# A nanobody against the Ferrovum LexA repressor

The target is the LexA repressor from an unclassified Ferrovum, possibly just one domain of it. The site consists mainly of strands and loops, bordered by helices, and the binder is a 112-residue nanobody (VHH).

Target sequence: MKSLFRFYTLAKELESQAPYQDIDSVGKEILYMIGNARQHNQMISVSDILRQQDLASPATLHARLKHLREAGFIEILPGEDNRFKFLKPSQITLDYFNQLTKYLKKSAQIN

Starting nanobody: EVQLVESGGGLVQAGGSLRLSCVASGIIDDDIAHAWYRQPPGNERDWVATIWEDYKNIADSVKGRFTVSRDNAKNTLYLQMNSLEPEDTATYYCWDGQEEIWGQGTLVTVSS

Numbering runs sequentially along each chain and follows no antibody scheme. Every structure here is predicted, and the effect of each mutation is inferred from computation rather than measured.

In the starting complex, binder residues A35, Y37, W47, T50 and W95 gather around target P78. Binder W52 and Y55 cover target M43 and L77, while binder E53 and E100 form salt bridges with target R38 and R69, respectively. Each design is made from the best design so far and compared with it.

## CDR3 and CDR1 along target E75, P78 and K88

The first design carries G97L in CDR3, where the glycine only grazes target E75. Modelled in complex with the target, this variant is seemingly a stronger binder, and it becomes the best design so far. L97 rests against target L77 and P78, probably filling space that glycine leaves empty. Binder A33 and D60 gain packing against target K88 and E80, respectively, while binder W95 eases away from P78.

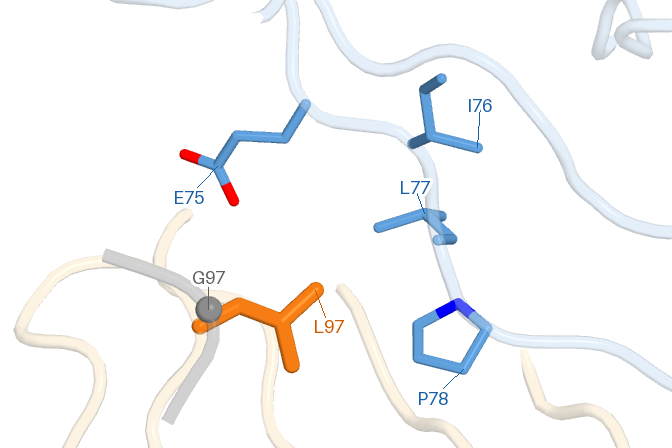
G97L beside target E75, I76, L77 and P78, with the old side chain in gray, the new one in orange and target residues in blue. Only one of the repeated predictions is pictured each time, with dashes for its possible hydrogen bonds; the text follows the consensus of the predictions, so the two can differ.

L97F puts an aromatic ring in place of the leucine lying against target L77 and P78. Adding it is predicted to make binding far weaker, so L97 stays. The variant has no reliable pose from which to read contacts, but the rigid ring may be too large for the space.

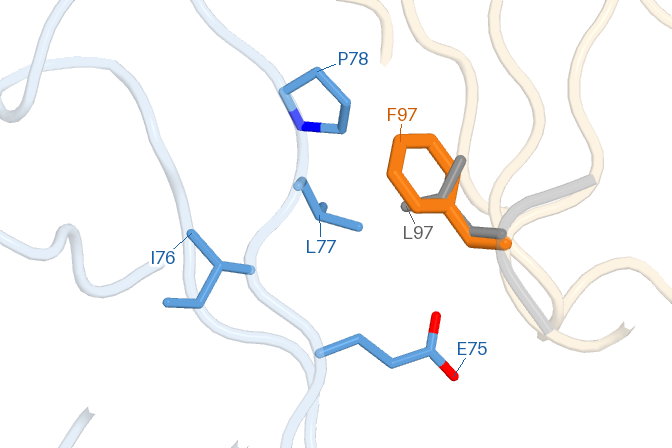
L97F overlaid on the earlier design's pose, with target E75, I76, L77 and P78.

A33W enlarges a CDR1 alanine that touches target K88. The computed verdict is strongly detrimental, and the alanine is kept. No convincing complex emerges, plausibly because a position so close to the target has no room for an indole.

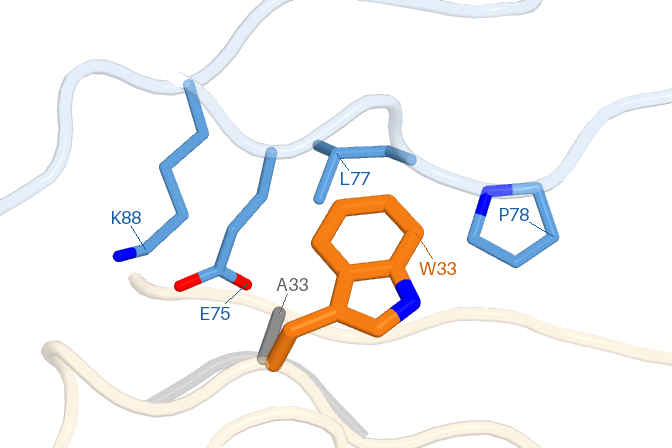
A33W placed on the earlier design's pose, near target E75, L77, P78 and K88.

D31E lengthens an acidic CDR1 residue whose backbone hydrogen-bonds to target K88. In the modelled complex, the variant seems no different as a binder, and D31 remains. Glutamate keeps the same bond, as one would expect of a contact made through the main chain.

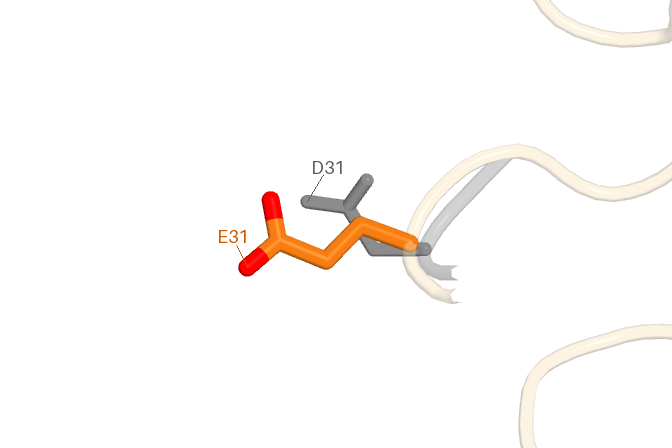
D31E, with no target residue near enough to be drawn.

The next design combines D31N with Q98D. Binder D31 has its backbone bond to target K88, and Q98 in CDR3 just brushes target E75. Together the mutations are expected to leave binding about the same, and the pair is not adopted.

N31 keeps the backbone bond, adds hydrogen bonds to target R38 and the backbone of P89, and touches L94. Binder D98 forms a salt bridge with target K88, but both it and binder E100 lie near the acidic target E75. Attraction and repulsion may offset each other, though this design cannot separate the two mutations.

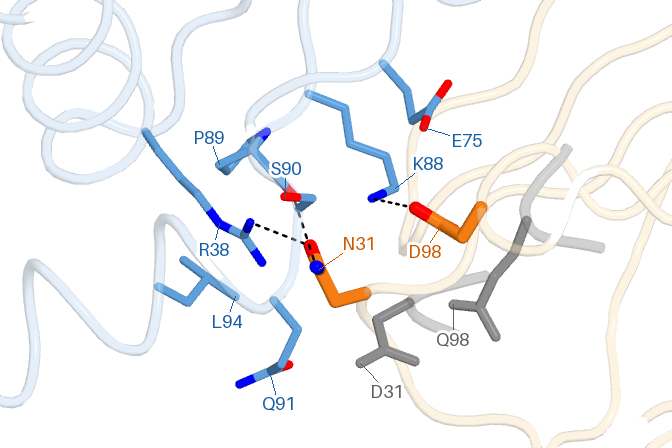
D31N and Q98D among target R38, E75, K88, P89 and L94.

## The hydrophobic centre at target M43, L77 and P78

W52Q replaces the CDR2 tryptophan that spans target R38, M43, L77 and K88. The prediction is strongly unfavorable, so W52 stays. The nanobody can no longer be placed with confidence. Glutamine probably cannot replace the broad ring that covers methionine, leucine and the aliphatic stems of two basic residues.

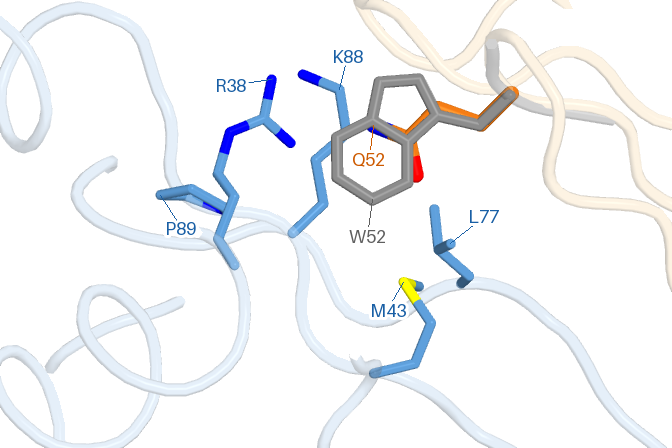
W52Q superimposed on the earlier design's pose, with target R38, M43, L77, K88 and P89.

A35I introduces a branched side chain where the binder's alanine now lightly touches target P78. Modelled with the target, the variant appears to be a much weaker binder and is set aside. Its pose is uncertain, but a likely explanation is that isoleucine takes up space the proline needs.

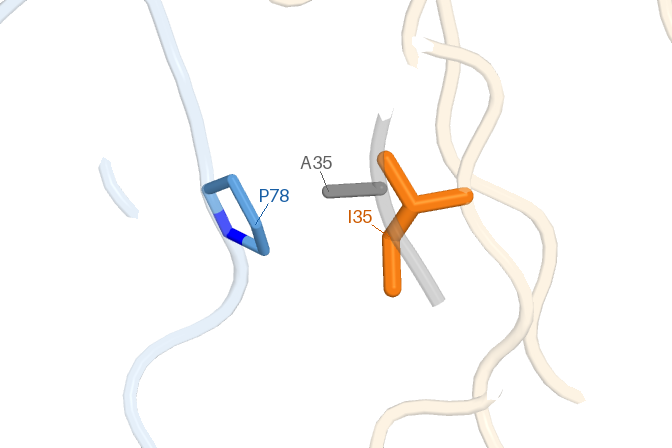
A35I next to target P78.

T50Y changes a CDR2 threonine that hydrogen-bonds to the backbone of target P78. This mutation is predicted to weaken binding greatly, and T50 is retained. Again there is no dependable pose. Tyrosine carries its hydroxyl much farther out, so it may both lose the bond and crowd the target loop.

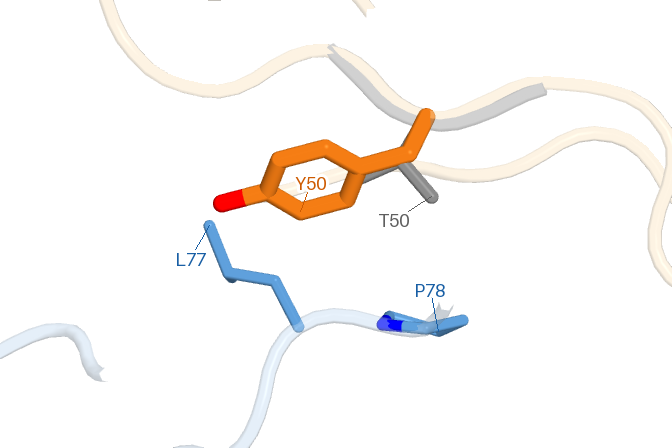
T50Y overlaid on the earlier design's pose, beside target L77 and P78.

## The polar rim around target R38 and K88

E53Q and L97V come together in one design. Binder E53 forms a salt bridge with target R38, and binder L97 lies against target L77 and P78. The computed verdict is beneficial, making this the best design so far.

Q53 hardly reaches target R38, and V97 keeps the contact with P78 but not L77. Binder D31 now forms salt bridges with target R38 and K88, and binder Q98 settles against target E75. Binder A33 and W52 lose their packing on K88 and R38, respectively. Removing the glutamate may free R38 to pair with CDR1, or valine may fit more easily, but neither mutation can be credited alone.

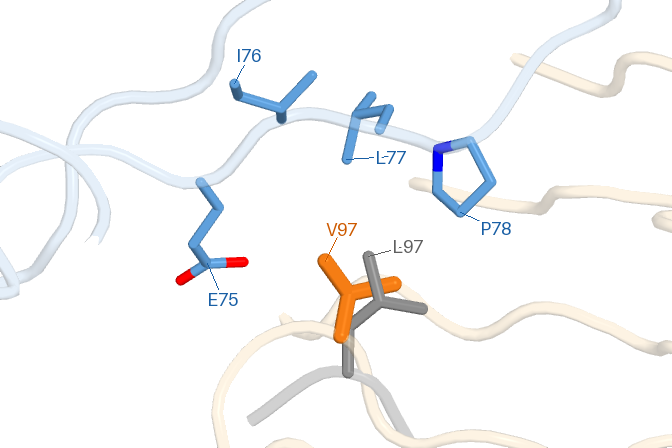
L97V with target E75, I76, L77 and P78.

D31N is now tried alone, removing the charge of an aspartate that pairs with target R38 and K88 and also bonds to K88 through its backbone. The modelled variant is seemingly a stronger binder, and N31 is carried forward. It keeps the backbone bond, hydrogen-bonds to target R38 and the backbone of P89, and packs against R38 and L94.

Binder A33 and W52 regain their lost contacts and T50 meets target L77, although binder Y37 leaves target P78. An amide can donate as well as accept hydrogen bonds, which probably suits a spot offering both an arginine and a backbone carbonyl.

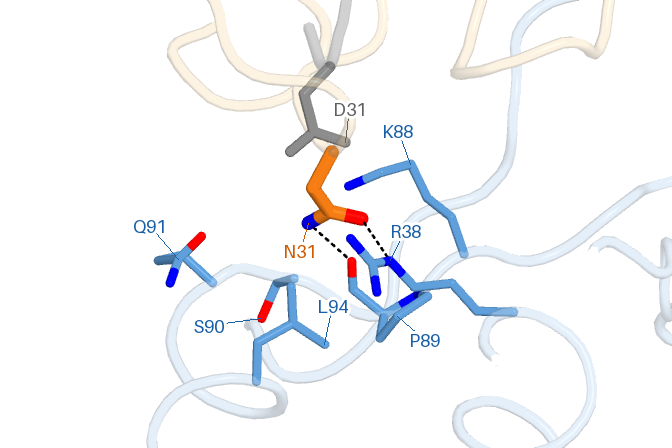
D31N among target R38, K88, P89, S90, Q91 and L94.

Q98D, also alone this time, replaces the glutamine resting on target E75. Adding it is expected to make binding tighter, and it joins the best design so far. D98 forms a salt bridge with target K88, which seems to outweigh binder E100 coming close to the like-charged target E75. D31N and Q98D together make little difference alongside binder E53 and L97, so their predicted value depends on the surrounding sequence.

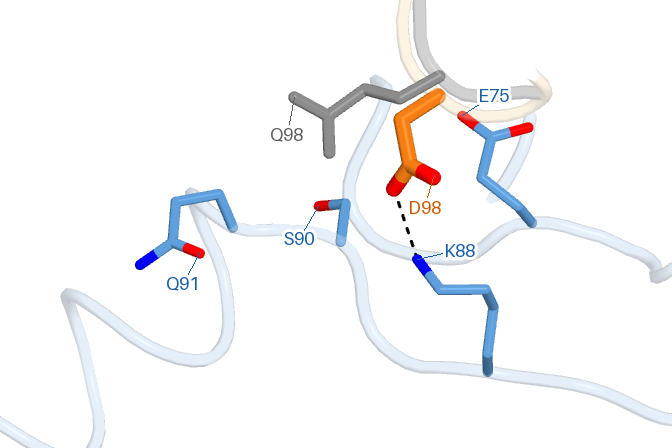
Q98D with target E75, K88, S90 and Q91.

Q53R puts a positive charge where the binder's glutamine only skims target R38. The prediction is favorable, and R53 is kept. The new arginine lies along R38 and hydrogen-bonds to its backbone. These contacts apparently outweigh the repulsion between the two charges, perhaps because long, flexible side chains can touch while holding their charged tips apart.

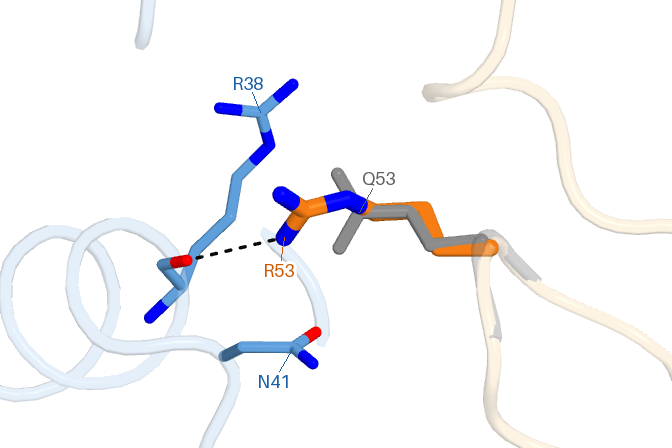
Q53R beside target R38 and N41.

## CDR2 between target R38 and E80

A59K and W95L alter two marginal contacts, binder A59 with target E80 and binder W95 with target P78. In the modelled complex, the double variant seems no different as a binder, and neither mutation is kept. K59 forms a salt bridge with E80, which binder D60 also packs against, while L95 makes no lasting contact. A salt bridge at the edge may be worth little in competition with water, or the two mutations may cancel.

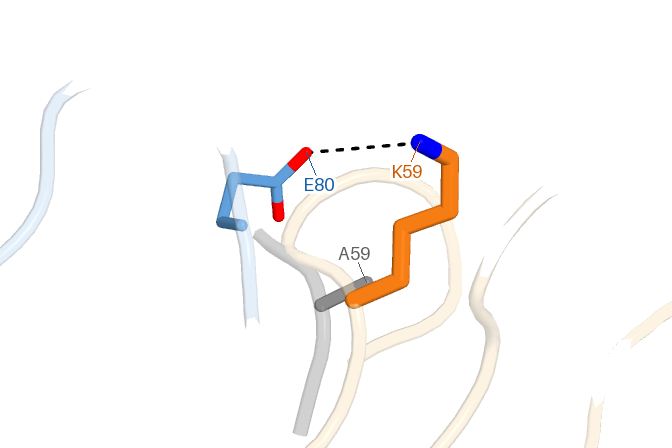
A59K next to target E80.

D54H and N57Q change a binder aspartate that hydrogen-bonds to target N41 and an asparagine that grazes target G79. Adding both is predicted to leave binding much as it is, so the best design so far stands. H54 rests on N41 and bonds to its backbone, Q57 only brushes target P78, G79, E80 and R83, and binder D60 gains packing on E80. This looks like an exchange of comparable peripheral contacts.

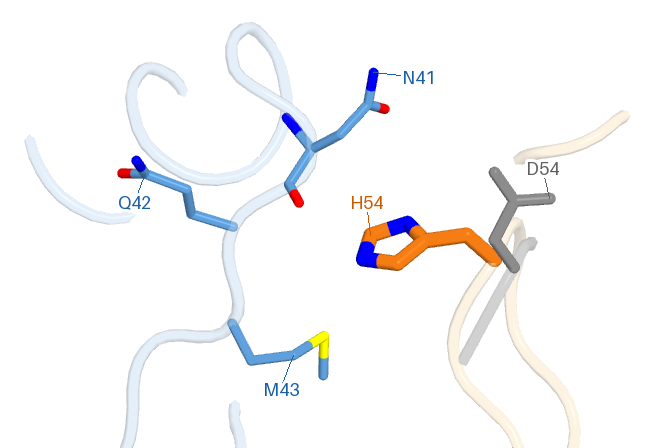
D54H with target N41, Q42 and M43.

R53G removes the side chain that lies along target R38 and bonds to its backbone. The computed verdict is detrimental, and R53 stays. Glycine makes no stable contact. Binder D30 also loses a salt bridge with R38, and binder N31 its bond to the backbone of target P89, suggesting that R53 helps to steady the neighbouring CDR1 contacts.

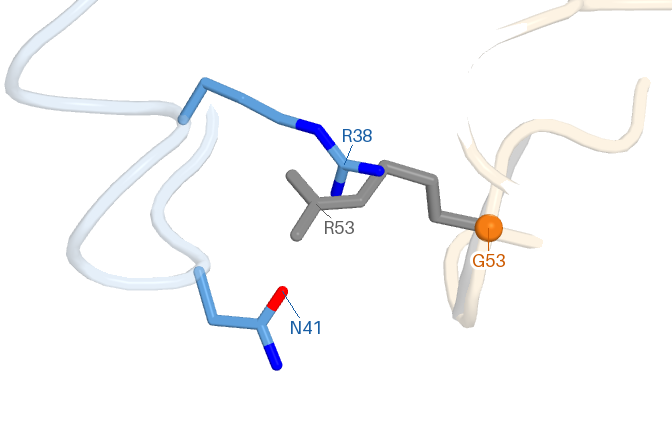
R53G beside target R38 and N41.

Y55R replaces the tyrosine covering target M43, L77 and F86. Modelled with the target, this variant is seemingly a weaker binder, and it is dropped. R55 still touches M43 and hydrogen-bonds to the backbone of target N41, but it gives up L77 and F86, and binder T50 loses L77 too. The polar bond probably cannot repay the loss of a ring on this hydrophobic patch.

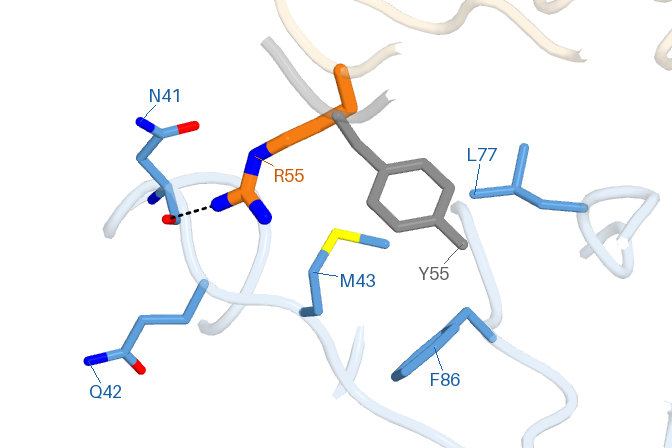
Y55R among target N41, Q42, M43, L77 and F86.

W52D substitutes a small acid for the tryptophan, which now contacts target R38, M43, L77, K88 and P89. The mutation is expected to make binding weaker, so W52 is retained. D52 forms a salt bridge with R38 and still touches L77. However, binder D30 and N31 lose their bonds to R38, and N31 also loses its bond to P89. The aspartate seems to compete with CDR1 for the arginine while, like glutamine, offering too little nonpolar surface.

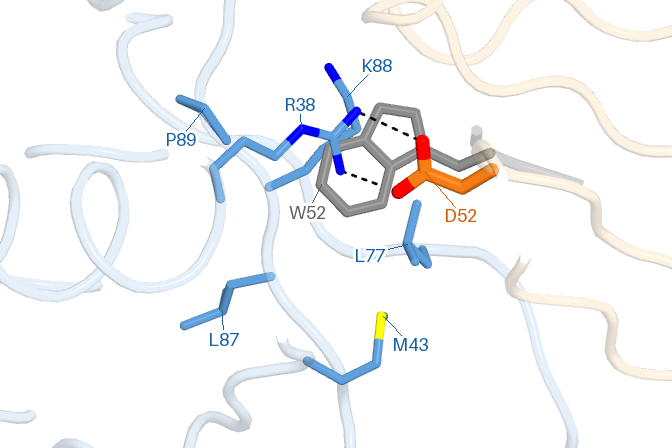
W52D with target R38, M43, L77, L87, K88 and P89.

A59V enlarges the alanine at the fringe of target E80. The predicted effect is inconsequential, and A59 remains. Valine packs against E80, but the backbone of binder D60 loses its hydrogen bond to that residue, possibly an even trade.

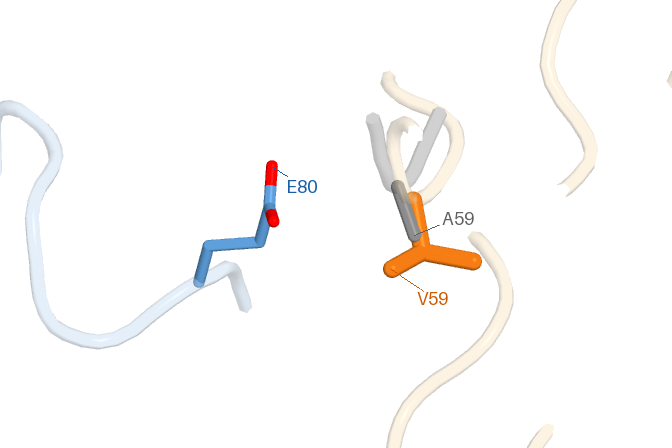
A59V next to target E80.

N57T swaps the asparagine that grazes target G79 for a branched polar residue. The modelled variant appears no different as a binder and is not adopted. T57 scarcely reaches target P78, while binder D60 gains packing on target E80 and binder T50 loses it on target L77. None of the residues tried at position 57 engages the target firmly, which probably explains the tolerance.

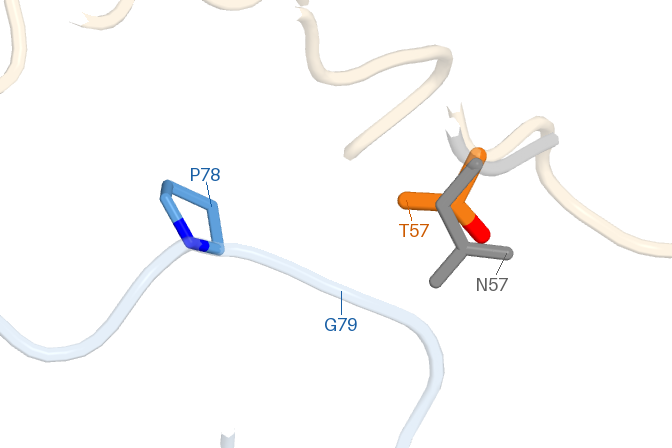
N57T near target P78 and G79.

## The whole interface

The best design overall is the one obtained with Q53R. It differs from the start by D31N, E53R, G97V and Q98D, and it is predicted to bind far better, with a confidently modelled interface.

Final nanobody: EVQLVESGGGLVQAGGSLRLSCVASGIIDDNIAHAWYRQPPGNERDWVATIWRDYKNIADSVKGRFTVSRDNAKNTLYLQMNSLEPEDTATYYCWDVDEEIWGQGTLVTVSS

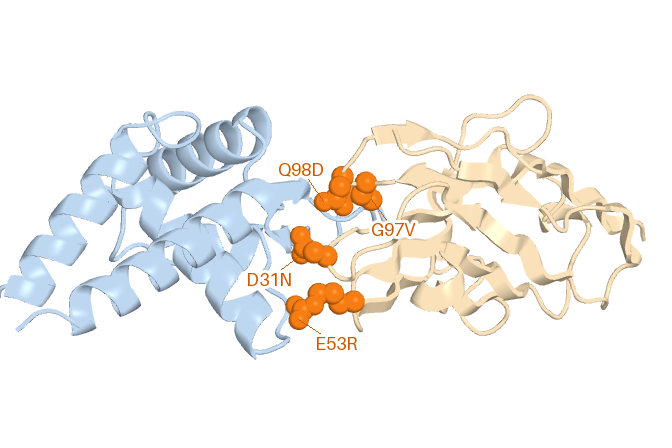
The final complex, with the target in pale blue, the binder in pale orange and the side chains that differ from the start as orange spheres.

The predictions favor aromatic cover for the target's hydrophobic patch, with binder W52 and Y55 over target M43 and L77 and Y55 reaching F86. Around target P78, they favor small binder residues at A35 and T50, the latter bonding to the target backbone, and a medium aliphatic side chain, valine or leucine, at position 97. Binder W47 also lines this loop, though no mutation tests it.

On the rim, the predictions favor an amide at binder position 31 for target R38 and the P89 backbone, an aspartate at 98 for target K88, and an arginine at 53 along target R38. These are best treated as a network, since the gains at 31 and 98 appear only once E53Q and L97V are in place. The mutations tried at binder positions 54, 57, 59 and 95, some only in pairs, make little predicted difference.

What the predictions argue against is extra bulk at binder positions 33, 35 and 50, an aromatic ring at 97, loss of the side chain at 53, and trading the rings at 52 or 55 for polar or charged groups, even when the trade brings a new hydrogen bond or salt bridge.